The target was an acyl-CoA thioester hydrolase from Lachnoclostridium, with this sequence: MKMEPYVRVTQYHETDQMGIINHINYIKWLEEARVDFLEKLGYGYEKSVEQGIDFAVLGISCRYLKMTRFRETVKIYVTGKVLKPMRMTLAYQVVGEDGSLRFTAESEHCYYSSAKGLPVALNKELPELYALMESCMEAEDGNS

Its site was a patch of β-strands and neighbouring loops, addressed by an antibody Fv that began as: VH: DVQLQESGPSLVKPSQTLSLTCSVTGDSVSSRAWSWIRKFPGNRLEYMGYVLPLISPLYNPSLKSRISITRDTSKNQYYLDLNSVTTEDTATYYCANTGGEYWGQGTLVTVSA VL: DIVLTQSPATLSVTPGNSVSLSCRASQSVIEVFHWYQQKSHESPRLLIKAATTRVSGIPSRFSGSGSGTDFTLSINSVETEDFGMYFCQQDFRDPYTFGGGTKLEIK

On the target, the strands presented K75, Y77, Q93 and V95, flanked by the N-terminus and the E97–L101 loop. Binder residues are labelled heavy or light and numbered sequentially along each chain; unlabelled residues belong to the target. All structures and binding effects were computed, not measured.

The first candidate combined heavy L52A, at a leucine resting against Y77, with heavy N97P, at an asparagine hydrogen-bonded to the D98 backbone. Predicted binding was greatly reduced. No reliable pose emerged to explain why, though alanine offers less packing surface and proline cannot donate a hydrogen bond.

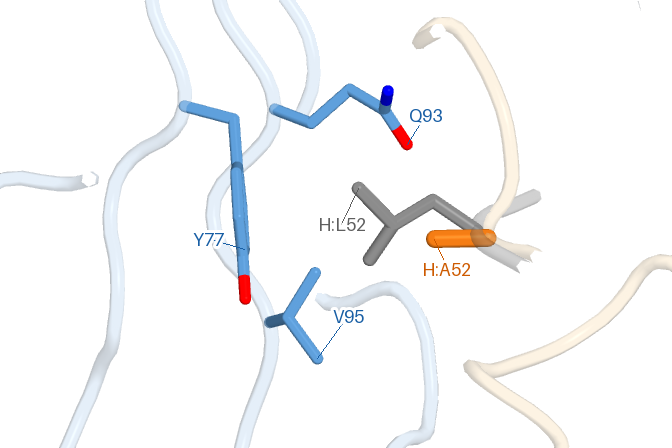
Heavy L52A is overlaid on the earlier pose near Y77, Q93 and V95, with the old side chain gray, the new one orange and target residues blue. Dashes in these pictures mark polar contacts in a single prediction; some don't hold up in repeat predictions, and the text doesn't count them.

Heavy P53D, heavy P57N and light F92G replaced residues that lay against L101, grazed K2 and covered V7, respectively. The modelled interface deteriorated. In a shifted pose, the heavy N57 backbone bonded to K2, but the other two positions lost their packing, probably outweighing that gain.

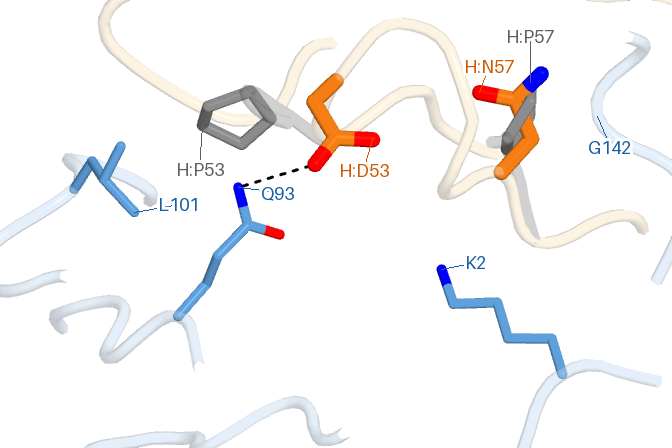
Heavy P57N and P53D are shown with K2, Q93 and L101.

Next came heavy R32M, heavy I55M and light F92Y. The arginine had lain along D98–S100, salt-bridged to D98 but close to positive K66; the isoleucine had touched Y77, T79 and E138, and the phenylalanine V7. The set was predicted to be beneficial and became the running best. Heavy M32 kept G99 and S100, heavy M55 met K2, Y77 and T79, and light Y92 stayed on V7. Relief of charge repulsion may have helped, but no mutation was tested alone.

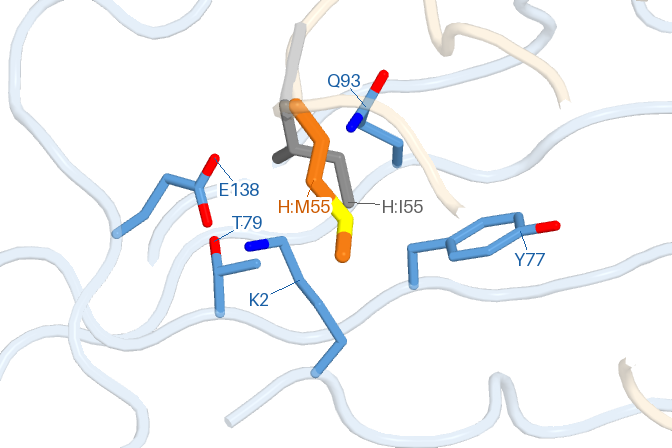
Heavy I55M is shown with K2, Y77, T79 and E138.

Heavy L54T, G99S and E101M altered a leucine touching Q93 and L101, a glycine bonded backbone-to-backbone with D98, and a glutamate against D98. Predicted binding was essentially unchanged, so they were not kept. The pose moved: heavy T54 hydrogen-bonded to Q93, heavy S99 engaged E97, and heavy M101 found no steady partner. Gains and losses apparently balanced.

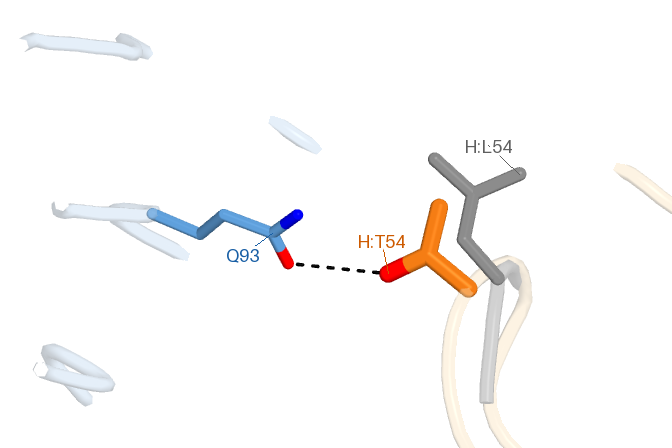
Heavy L54T is shown beside Q93, with the old binder overlaid on the new pose.

Another candidate paired heavy G99S, at that same glycine, with heavy S56N, at a serine hydrogen-bonded to K2. Predicted affinity decreased. Heavy N56 lost K2, and the pose shifted, breaking the backbone bonds from heavy S31 to L101 and heavy A33 to target G99. Both candidates carrying heavy S99 had moved, suggesting that it altered how the target loop was held.

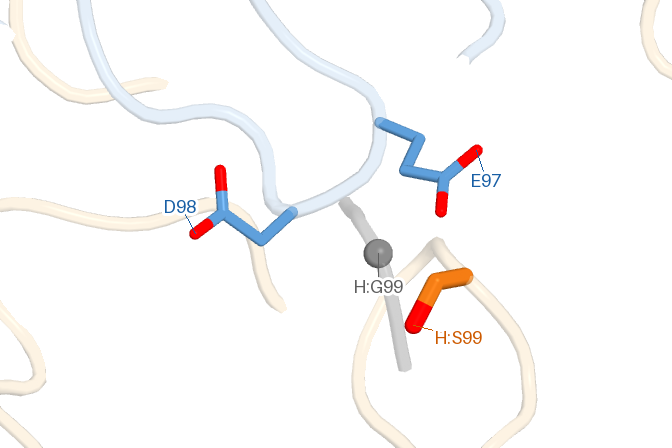
Heavy G99S is shown with E97 and D98.

Heavy S31L and L58R changed the serine whose backbone paired with L101 and a leucine lying against K2. Together they were predicted to destabilize the complex severely. Heavy L31 made no lasting contact, heavy R58 only brushed E4, and heavy Y50 lost its bond to Y77. The binder had shifted, which probably spread the damage.

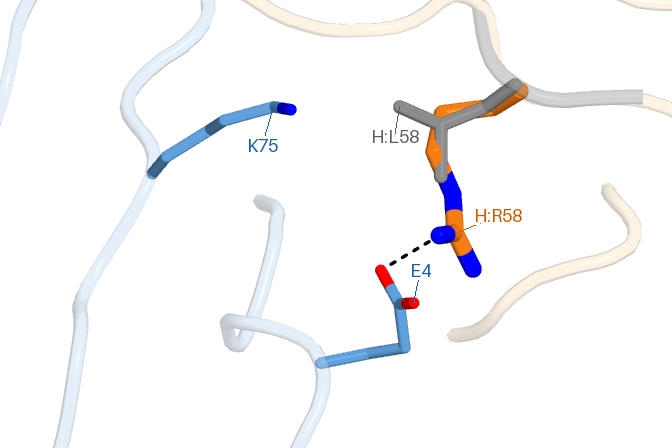
Heavy L58R is shown near E4 and K75, with the old binder overlaid on the new pose.

Heavy A33V and E101N replaced an alanine nestled against target G99 and the glutamate beside D98. Predicted affinity increased, and both were carried forward. Heavy V33 kept the backbone bond to target G99 and also reached V95, while heavy N101 scarcely met D98. Added hydrophobic packing, less negative charge beside an acidic loop, or both could have been responsible.

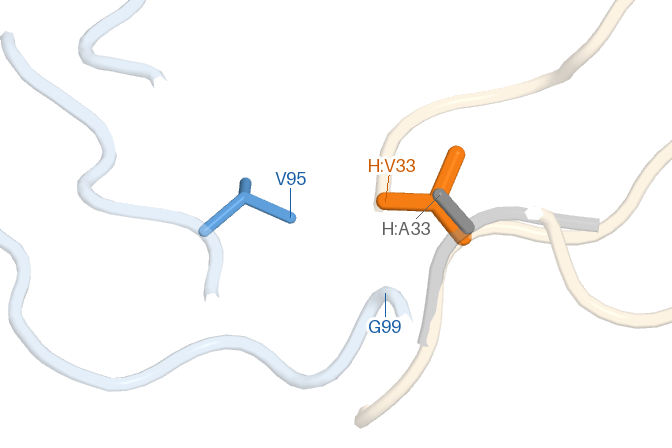
Heavy A33V is shown with target V95 and G99.

Heavy L52F, G99F and N101F put rings in place of the leucine on Y77, the glycine bonded to D98 and the asparagine grazing D98. The modelled interface deteriorated sharply. All three rings found contacts, heavy F99 with K75 and target E97–G99, but its backbone bond to D98 vanished, as did the bond from heavy Y50 to Y77. Extra bulk seemingly could not substitute for well-placed hydrogen bonds.

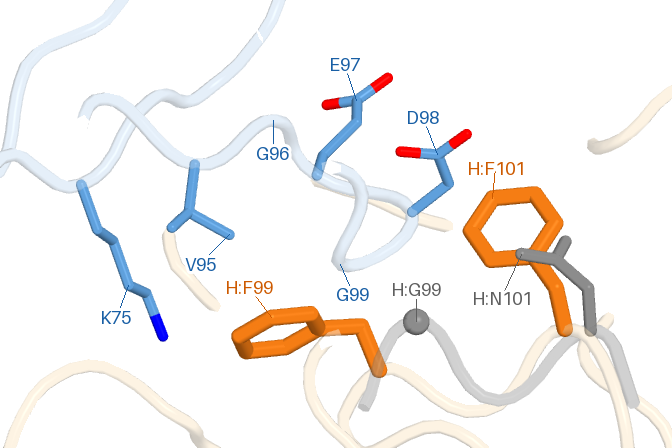
Heavy G99F and N101F are shown with K75, E97 and D98.

Heavy S30L and L54F enlarged a serine skimming L101 and a leucine resting on Q93. The pair was predicted to be neutral, and the running best stood. Heavy L30 remained marginal, while heavy F54 added L101 packing and a backbone bond to Q93. The contacts did not explain the lack of benefit.

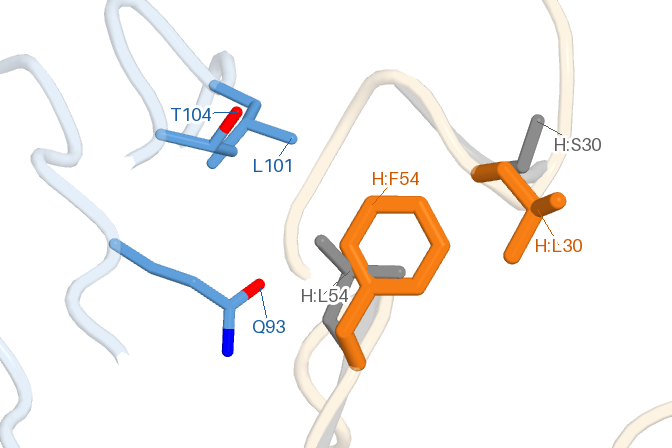
Heavy L54F and S30L are shown with Q93, L101 and T104.

Heavy S30M changed that same peripheral serine, alongside heavy N97R at the asparagine bonded to the D98 backbone. Predicted affinity decreased steeply. Heavy M30 had no steady partner, heavy R97 hardly reached D98, and backbone bonds to D98, L101 and E138 disappeared elsewhere. Arginine may have been too long to reproduce asparagine's close polar contact.

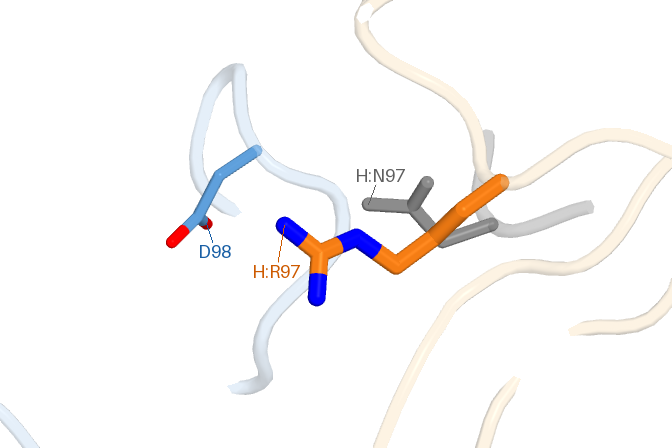
Heavy N97R is shown beside D98.

Heavy V33E, heavy L52P and light Y92F altered the valine on target V95 and G99, the leucine on Y77 and the tyrosine on V7. The combination was predicted to be highly deleterious, and gave no dependable pose. Light F92 had been accommodated earlier, so the likelier causes were a charge beside V95 or a proline distorting CDR-H2.

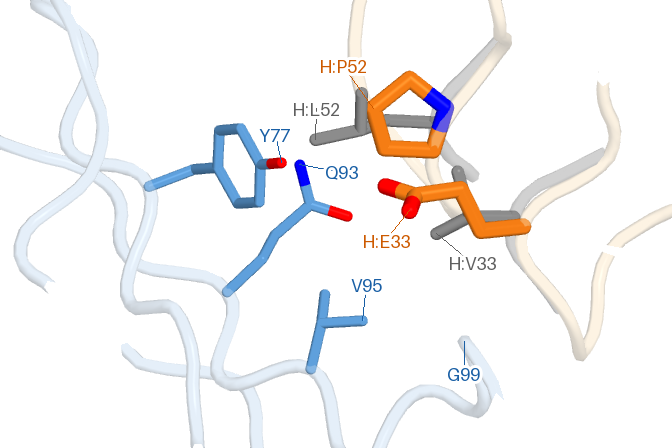
Heavy V33E and L52P are overlaid on the earlier pose near target Y77, V95 and G99.

Heavy V29I, L54F and L58Y followed; of the old residues, only heavy L54 had a steady contact, with Q93. Predicted binding was improved, making this the running best. Heavy I29 made no lasting contact, but heavy F54 spread across Q93, L101 and T104. Heavy Y58 lay against K2 and Y77 and hydrogen-bonded to the M3 backbone. Since heavy L54F had appeared in a neutral pair, tyrosine's ring and hydroxyl were plausible contributors, though never isolated.

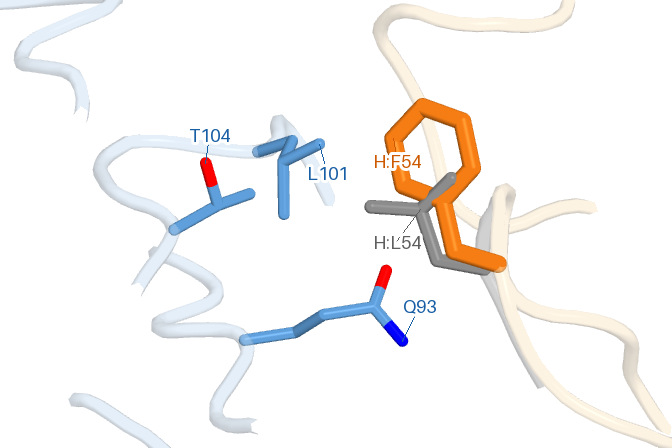
Heavy L54F is shown with Q93, L101 and T104.

Heavy M32Y, P53N and Y59K replaced the methionine on target G99 and S100, the proline on L101 and a tyrosine without steady contacts. Predicted binding was reduced. Heavy Y32 added D98, heavy K59 brushed S144, and heavy N53 left L101 to bond with Q93. Heavy F54 and Y50 lost their bonds to Q93 and Y77, suggesting that proline had helped shape CDR-H2.

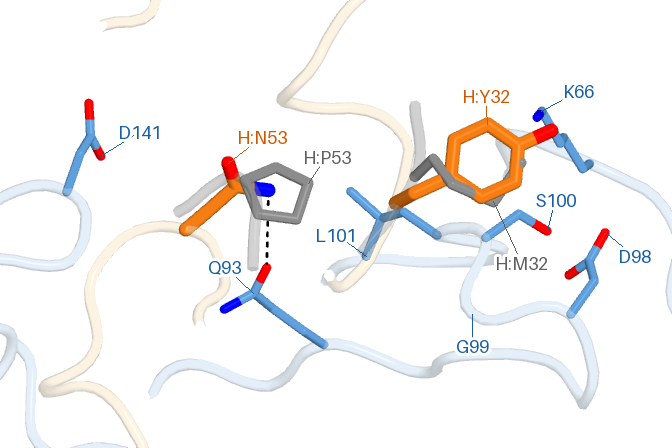
Heavy M32Y and P53N are shown with Q93, D98, S100 and L101.

Heavy M32N, V33D and F54L changed the two residues gripping target G99 and the ring spanning Q93, L101 and T104. They were predicted to destabilize the complex greatly. No trustworthy pose was available, but as with glutamate earlier, an acid facing hydrophobic V95 was a reasonable suspect.

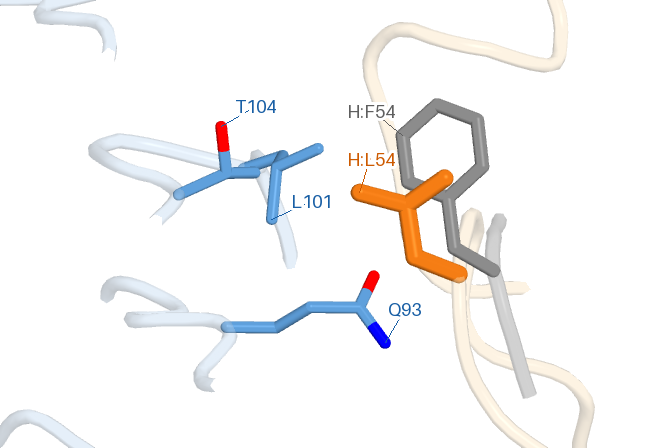
Heavy F54L is overlaid on the earlier pose near Q93, L101 and T104.

Heavy V33Q and P53Q placed amides where valine had met target V95 and G99 and proline had met L101. Predicted affinity decreased markedly. Heavy Q33 and Q53 hydrogen-bonded to Y77 and Q93, respectively, while heavy Y50 and F54 lost their bonds to those partners. The glutamines appeared to compete with existing bonds while giving up hydrophobic packing.

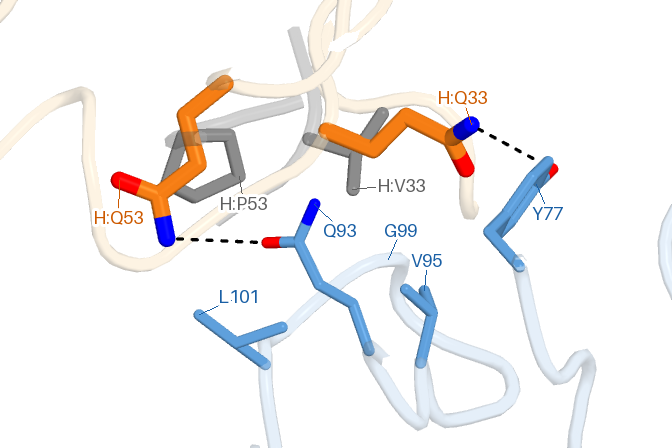
Heavy V33Q and P53Q are shown with Y77, Q93, V95 and L101.

The best design overall carried heavy V29I, R32M, A33V, L54F, I55M, L58Y and E101N, plus light F92Y. Its interface was confidently modelled, and predicted binding was greatly improved over the start. Its sequence was: VH: DVQLQESGPSLVKPSQTLSLTCSVTGDSISSMVWSWIRKFPGNRLEYMGYVLPFMSPYYNPSLKSRISITRDTSKNQYYLDLNSVTTEDTATYYCANTGGNYWGQGTLVTVSA VL: DIVLTQSPATLSVTPGNSVSLSCRASQSVIEVFHWYQQKSHESPRLLIKAATTRVSGIPSRFSGSGSGTDFTLSINSVETEDFGMYFCQQDYRDPYTFGGGTKLEIK

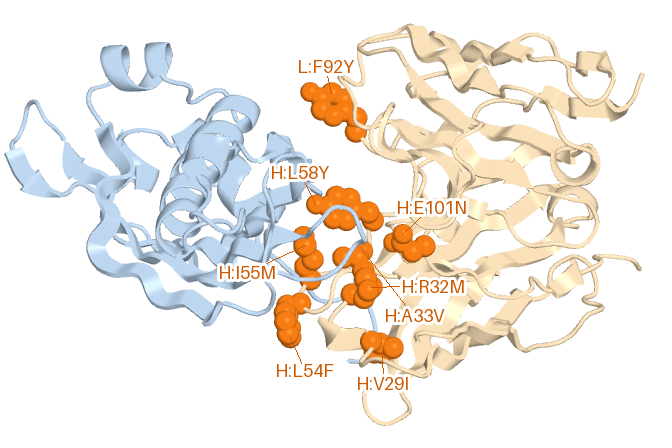
The final complex is shown with the target pale blue, the binder pale orange and mutated side chains as orange spheres.

The predictions favored a binder that combined nonpolar packing with precise hydrogen bonds. Packing came from compact heavy V33 on V95, heavy L52 and M55 on Y77, heavy P53 on L101 and uncharged heavy M32 along the target loop, with aromatic heavy F54 and Y58 extending the footprint. Heavy S31, V33 and G99 held that loop through their backbones, helped by the short amide of heavy N97. The hydroxyls of heavy Y50 and S56 engaged Y77 and K2, while light D91 and K49 complemented the charges of K75 and E97.

Although mutations always came in groups, the predictions argued against acidic or polar side chains at heavy 33 and 53, replacing heavy L52 or N97, and bulk at heavy 99. Above all, they favored adding contacts while preserving the hydrogen bonds to Y77 and the E97–L101 loop.